The surface that this nanobody covers on Protein piccolo is built mainly from strands, with loops and a stretch of helix alongside. It presents aromatic and aliphatic side chains interspersed with polar and charged ones.

Target sequence: MGEIKIALKKEIKTEGDQLVLEILQCRNITYKFKSPDHLPDLYVKLYVVNIATQKRIIKKKTRVCRHDREPSFNETFRFCMNPAGHSLQLFLVSNAGKFVKKTLIGEAYVWLDKVDLRKRVVSWHKLLASTAQIHS

Starting nanobody sequence: QVQLQESGGGLVQAGGSLRLSCKASGIPLDRFHTTWYRQAPGKERELVALIFPESEPYTVDSVKGRFTISRDNVQNTVYLEMNNLKPEDTAVYYCNAKRGFGGRPYWGQGTQVTVSS

In silico complex, binder last:
Amino acid sequence: MGEIKIALKKEIKTEGDQLVLEILQCRNITYKFKSPDHLPDLYVKLYVVNIATQKRIIKKKTRVCRHDREPSFNETFRFCMNPAGHSLQLFLVSNAGKFVKKTLIGEAYVWLDKVDLRKRVVSWHKLLASTAQIHS
Amino acid sequence: QVQLQESGGGLVQAGGSLRLSCKASGIPLDRFHTTWYRQAPGKERELVALIFPESEPYTVDSVKGRFTISRDNVQNTVYLEMNNLKPEDTAVYYCNAKRGFGGRPYWGQGTQVTVSS
């Protein structure tokens, strides 16, 4: 359903380790909106999940990027946590308007144990077709 | 009616291999988050491996390189291939399936794996 560009690193601070996540941009959004000319309002909803417990321990969302099929968010999130044993879940969401059900465009999963967080890693991740399960 | 049935457990000597099966009816596992858990006597249930729709599977560090999770969509079955088994792998192994993170969890009854030294 498109791709999402993110950056990840771990920073070691005096108060403890921080996971630094940047939600950069999306491209090649192939979701079929109401019309070919429709310019959606898009945002990213994200969760950090403890893999062992399957619990979502952090929930955040970006600002809404309005009327843009290739949104640039460029938002940084910092979490005081050890990234080991955790995953990142990303959901691209269309805000279709006031009093309208939000539409899940696509989703991506990142296993944080498989990323070398010693330096800033920038990567594109495929947004997979959703099973249409958005949880509040 | 949704049912998960685990099979393939048993007694095996250390260094041996087993293949566990989780066969589902009433749900299509290729649309579900499928997870293998295990529980040893006196211990809490722990996650071992998971496989999500269209995503790369995951195994925990303690079994990485020894256990492999896979899915057969035709048979609607998720497998756990366990190699180089150790006594500490002795546990009841449970299959869990959820439609996403907020979905209703379905559990199998478990299959015993016993690894003798």

Residues are numbered sequentially along each chain, without an antibody numbering scheme. All structures and binding outcomes here are computational predictions, and none has been measured.

In the starting model, the binder's CDR2 residues Leu50, Phe52, Glu56 and Tyr58 gather around target Trp111. Framework Leu47 meets target Ile51 and Gln54, while Phe101 in CDR3 lies against target Val49, Arg56 and Gln89. Each design makes substitutions in the reference, the best binder so far, and is compared with it.

## Design 1: position 55

Once serine 55 to valine is introduced in CDR2, the binder is predicted to hold the target more tightly. Serine only grazes target Tyr109 and Trp111, whereas valine rests against both, and binder Tyr58 gains contact with target Asp113. A small nonpolar side chain probably suits these aromatic rings better than a hydroxyl. This design becomes the reference.

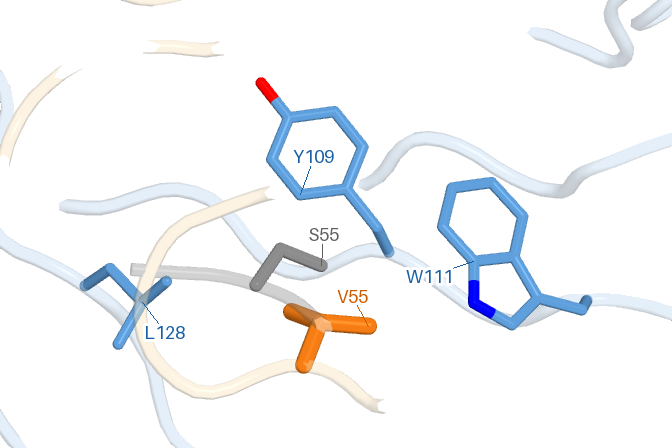
Serine 55 to valine, with the old side chain in gray, the new one in orange, and target Tyr109, Trp111 and Leu128 in blue. Each close-up shows one of several predicted models, with close polar atoms joined by dashes; a bond that most other predictions lack is treated as absent in the text.

## Design 2: position 53

The predicted consequence of proline 53 to aspartate in CDR2 is greatly weakened binding. Proline only brushes target Leu128, and the variant cannot be placed reliably, so contacts offer no explanation. Proline's restricted backbone may help shape the loop.

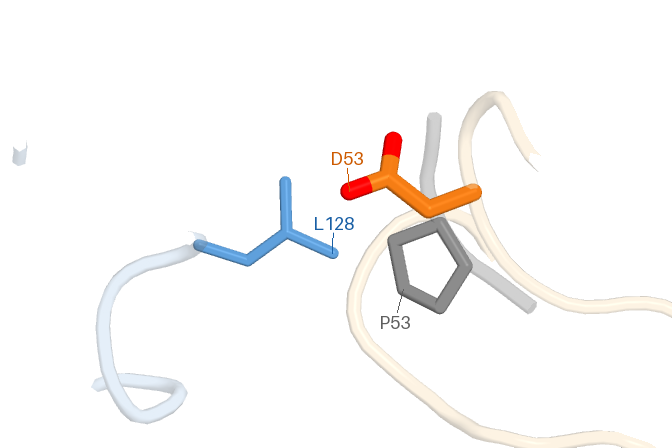
Proline 53 to aspartate, shown with target Leu128.

## Design 3: position 100

If glycine 100 to alanine is introduced in CDR3, the computed verdict is severe impairment. Glycine skims target Glu107; alanine also skims Arg56, Gln89, Phe91 and Tyr109 without settling against any. Binder Glu54 loses its salt bridge to target Lys126, and binder Arg99 leaves target Thr131. Even a methyl group may disturb how the loops sit.

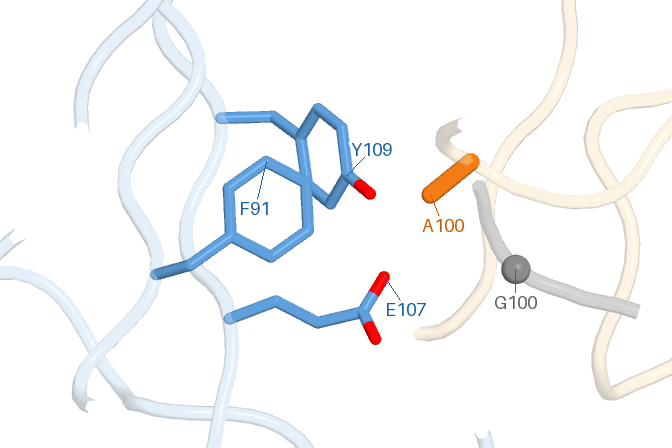
Glycine 100 to alanine, with target Phe91, Glu107 and Tyr109.

## Design 4: position 56

With glutamate 56 to arginine in CDR2, the binder is expected to bind more loosely. The backbone hydrogen bond to target Trp111 survives, but close contact with Trp111 and Lys114 is lost. A positive side chain is plausibly a poorer neighbor for that lysine than a negative one.

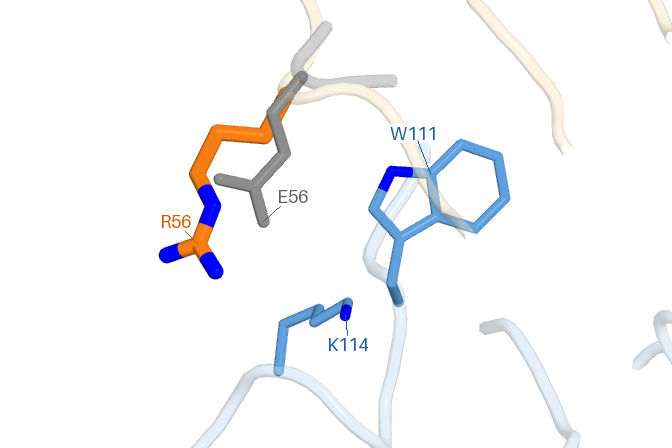
Glutamate 56 to arginine, with target Trp111 and Lys114.

## Design 5: positions 50, 57 and 58

Combining leucine 50 to isoleucine, proline 57 to leucine and tyrosine 58 to arginine in CDR2 gives much weaker predicted binding. In the reference, Leu50 meets target Trp111, Pro57 makes a backbone hydrogen bond to target Lys114, and Tyr58 lies against target Ile51, Trp111 and Asp113. The variant has no dependable modelled arrangement, and no single substitution can be blamed.

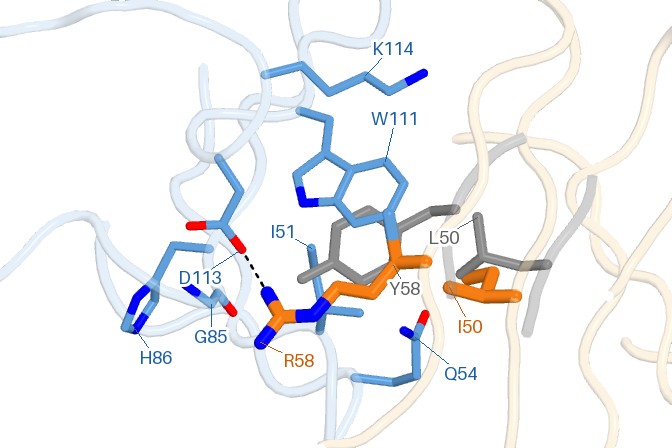
Tyrosine 58 to arginine and leucine 50 to isoleucine, with target residues including Ile51, Trp111, Asp113 and Lys114.

## Design 6: position 58

If tyrosine 58 to isoleucine is made alone, the prediction is a large impairment. The substitution removes both the ring that lies against target Ile51 and Trp111 and the hydroxyl available to hydrogen-bond with Asp113. A short, branched side chain probably cannot replace these, although the binder's placement is too uncertain to show new contacts.

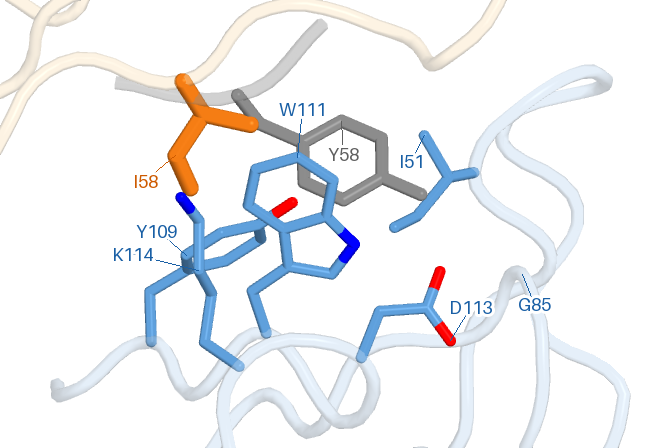
Tyrosine 58 to isoleucine, with target residues including Ile51, Trp111 and Asp113.

## Design 7: position 101

Once phenylalanine 101 to leucine is made in CDR3, the modelled binder holds on more loosely. Phenylalanine rests against target Arg56 and Gln89, which leucine hardly reaches. A broad, flat ring likely covers these long polar side chains better.

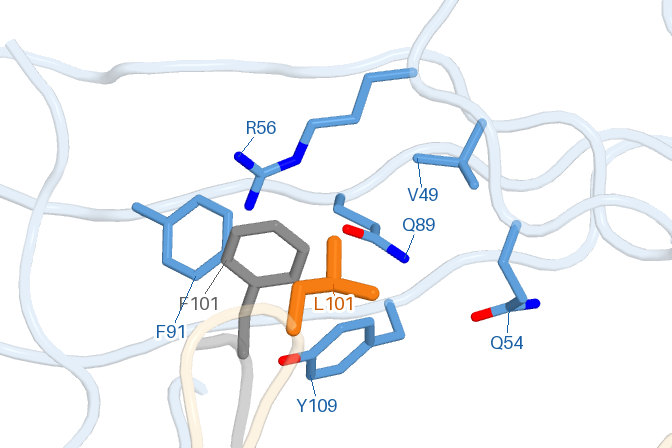
Phenylalanine 101 to leucine, with target residues including Arg56, Gln89 and Phe91.

## Design 8: positions 53, 54 and 101

The computed consequence of proline 53 to valine, glutamate 54 to aspartate and phenylalanine 101 to isoleucine is weakened binding. Val53 sits closer to target Leu128. The shorter Asp54 touches target Lys126 and Leu128 but loses the salt bridge, and Ile101 keeps target Arg56 while trading Gln89 for Phe91. Losing the ring may contribute, as in design 7, but the effects cannot be separated.

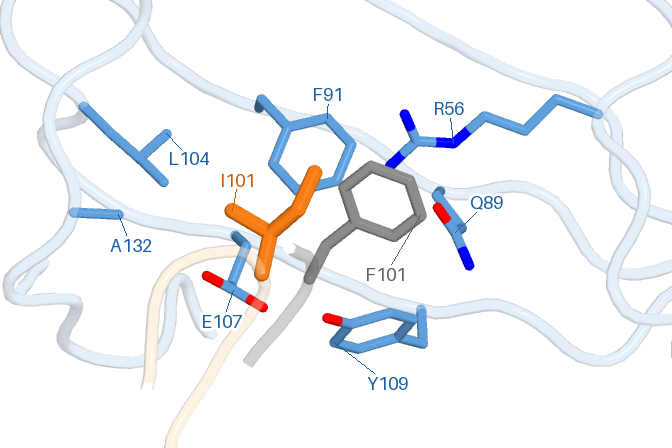
Phenylalanine 101 to isoleucine, with target residues including Arg56, Gln89 and Phe91.

## Design 9: position 50

If leucine 50 to threonine is introduced in CDR2, binding is expected to suffer badly. Both side chains contact target Trp111, though binder Tyr58 loses its close fit against target Asp113. These contacts hardly explain so large an effect; the smaller, more polar threonine may cover the tryptophan less well.

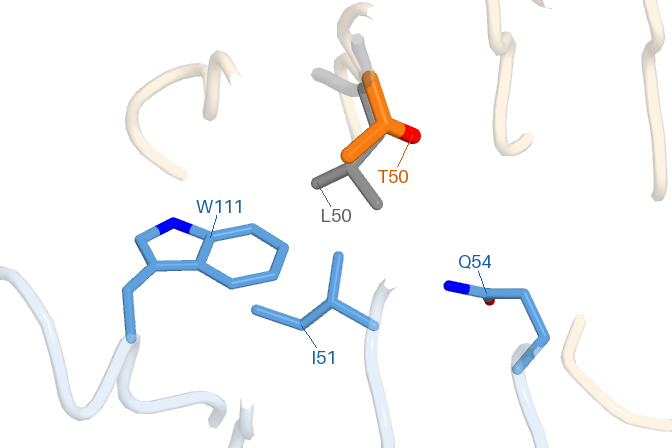
Leucine 50 to threonine, with target Ile51, Gln54 and Trp111.

## Design 10: positions 50, 54 and 56

With leucine 50 to valine, glutamate 54 to tryptophan and glutamate 56 to tyrosine, the binder is predicted to bind far more loosely. Val50 still meets target Trp111, but Trp54 exchanges target Lys126 and Leu128 for Ala129 and Ser130. Tyr56 lies against target Tyr109 and Trp111, without the backbone hydrogen bond or the Lys114 contact.

The binder shifts: its Tyr37 gains a hydrogen bond to the backbone of target Ala52, while its His33, Tyr58 and Arg99 lose contacts. Together, the substitutions may fit the original arrangement poorly.

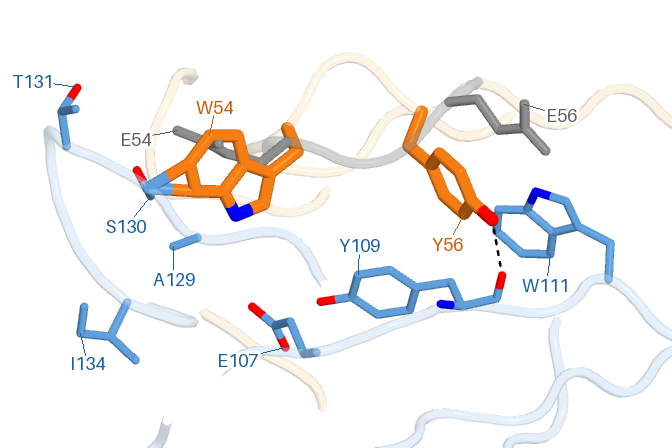
Glutamate 54 to tryptophan and glutamate 56 to tyrosine, with the old binder overlaid on the new pose and target residues including Tyr109, Trp111, Ala129 and Ser130.

## Design 11: position 55

Changing valine 55 to arginine results in sharply weakened predicted binding. Arginine forms a salt bridge with target Glu107, hydrogen-bonds to its backbone, and touches Tyr109 and Leu128, but gives up Trp111. Binder Phe101 gains contacts, while Glu54 loses its salt bridge and Arg99 leaves target Thr131. The new interactions apparently cannot make up for valine's compact fit.

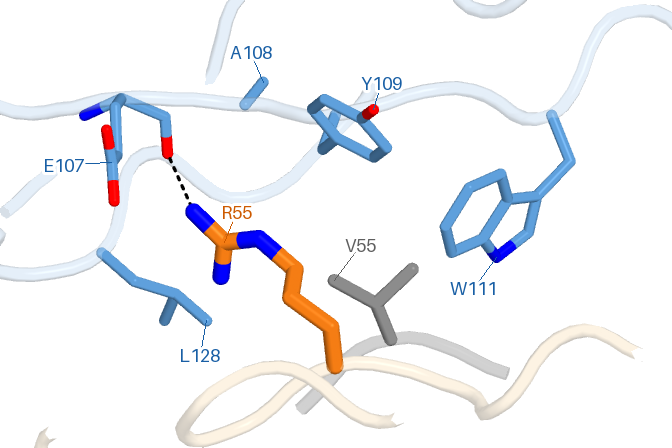
Valine 55 to arginine, with target residues including Glu107, Tyr109, Trp111 and Leu128.

## Design 12: position 53

If proline 53 to asparagine is introduced, the computed verdict is impairment. Asparagine makes fuller contact with target Leu128 than proline does, so contact alone does not explain the loss. Every replacement tried here fares worse, consistent with proline shaping the loop.

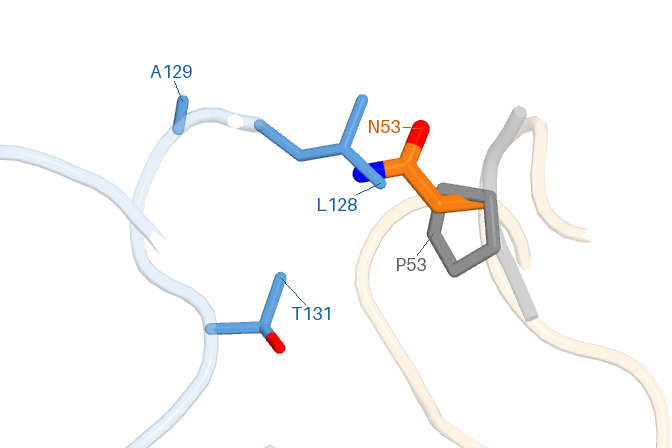
Proline 53 to asparagine, with target Leu128, Ala129 and Thr131.

## Design 13: position 54

Once glutamate 54 to proline is made, the binder is expected to hold much more loosely. Proline keeps contact with target Leu128 but cannot pair with Lys126. Binder Arg99 leaves target Thr131, while binder Phe101 gains target Val49. Both the lost charge and the stiffness of consecutive prolines could contribute.

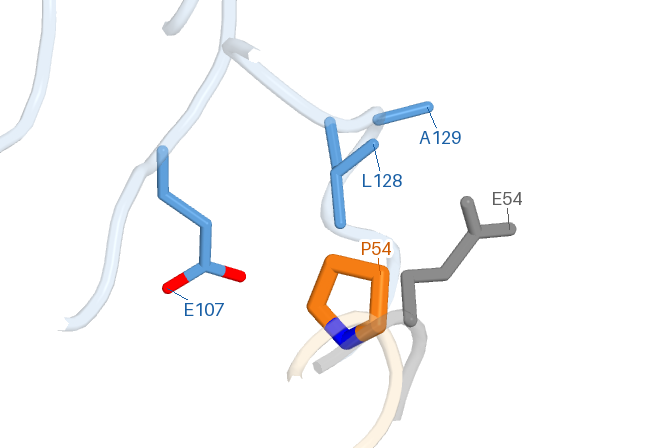
Glutamate 54 to proline, with the old binder overlaid on the new pose and target Glu107, Leu128 and Ala129.

## Design 14: position 58

The modelled consequence of tyrosine 58 to leucine is weakened binding. Leucine retains target Ile51 and Trp111 but loses Asp113, hydrogen bond included. Together with design 6, this suggests that nonpolar bulk does only part of tyrosine's job.

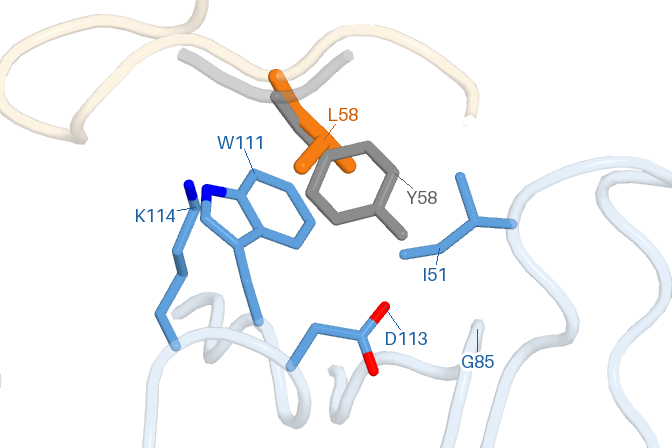
Tyrosine 58 to leucine, with target residues including Ile51, Trp111 and Asp113.

## Design 15: position 52

If phenylalanine 52 to tyrosine is introduced in CDR2, the predicted verdict is improvement. The ring stays against target Tyr109 and Trp111, and a hydrogen bond forms to target Gln54, so the added hydroxyl plausibly helps without sacrificing aromatic contact. Binder Phe101 gains target Val49, while binder Glu54 loses its salt bridge, which therefore seems dispensable here. This design, carrying Val55 and Tyr52, becomes the reference.

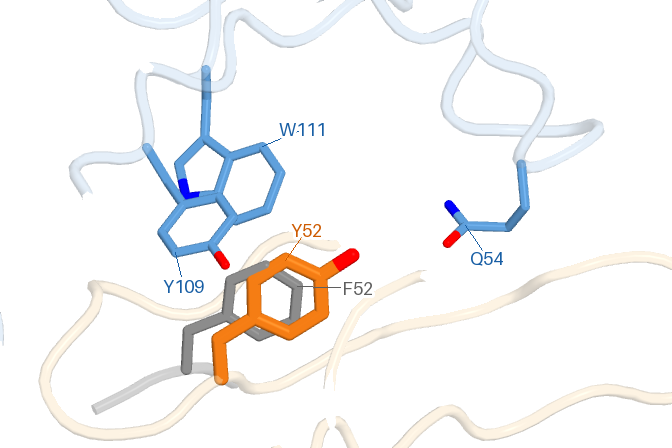
Phenylalanine 52 to tyrosine, with target Gln54, Tyr109 and Trp111.

## Design 16: positions 33, 101 and 102

With histidine 33 to asparagine in CDR1, plus phenylalanine 101 to tyrosine and glycine 102 to histidine in CDR3, the binder is predicted to bind more tightly. Asn33 hydrogen-bonds to target Tyr109, where histidine simply rested. Tyr101 keeps target Arg56 and Gln89, trades Val49, Gln54 and Lys55 for Phe91, and adds a hydrogen bond to Arg56 and a backbone one to Glu107. Whereas Gly102 grazed target His135, His102 settles against target Phe91, Ala132 and Ile134.

The binder shifts, restoring its Glu54 salt bridge and bringing Pro53 against target Leu128, while Leu47 leaves target Ile51 and Val55 leaves target Tyr109. The added hydrogen bonds and coverage may explain the gain, but credit belongs to the group, and all three substitutions are kept.

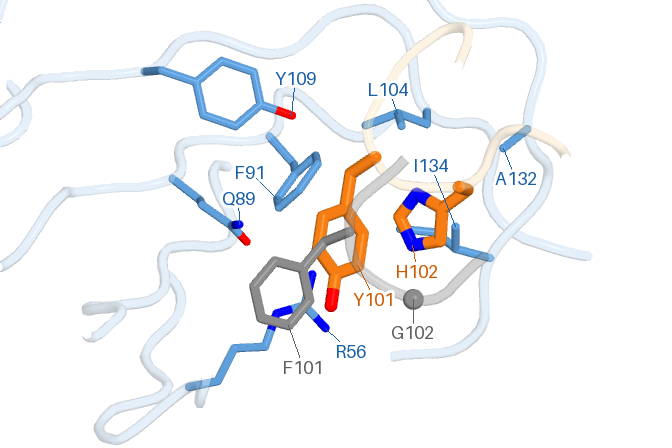
Phenylalanine 101 to tyrosine and glycine 102 to histidine, with target residues including Arg56, Gln89, Phe91, Ala132 and Ile134.

## What the predictions favor

Design 16 is the best overall, with far better predicted binding than the start. It carries Asn33, Tyr52, Val55, Tyr101 and His102.

Final sequence: QVQLQESGGGLVQAGGSLRLSCKASGIPLDRFNTTWYRQAPGKERELVALIYPEVEPYTVDSVKGRFTISRDNVQNTVYLEMNNLKPEDTAVYYCNAKRGYHGRPYWGQGTQVTVSS

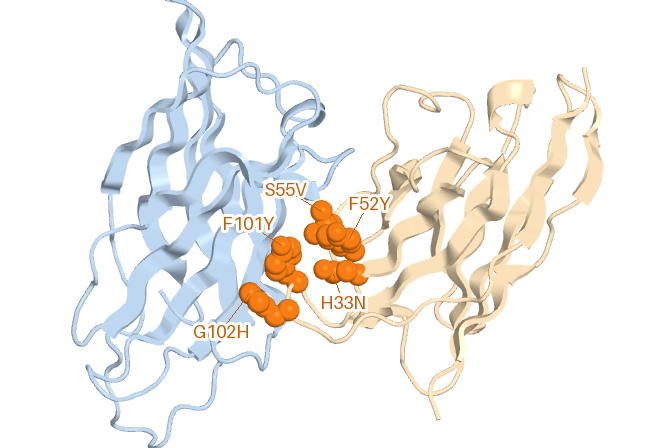
The whole final complex, with the target pale blue, the binder pale orange, and side chains that differ from the start as orange spheres.

The predictions favor a binder that surrounds target Trp111 with leucine at 50, a compact nonpolar valine at 55, and tyrosines at 52 and 58. Tyr58 also hydrogen-bonds to target Asp113, whereas the Tyr52 bond to target Gln54 is absent from the final model. Nearby, they favor proline at 53 and glutamates at 54 and 56, facing target Lys126 and Lys114.

In CDR3, they favor glycine at 100 and an aromatic ring at 101 against target Arg56 and Gln89. Tyr101, His102 and the CDR1 residue Asn33 are supported only as a set. The substitutions to avoid, by these predictions, are aliphatic side chains at 58 or 101, threonine at 50, arginine at 55 or 56, and the replacements tried for Pro53, Glu54 and Gly100.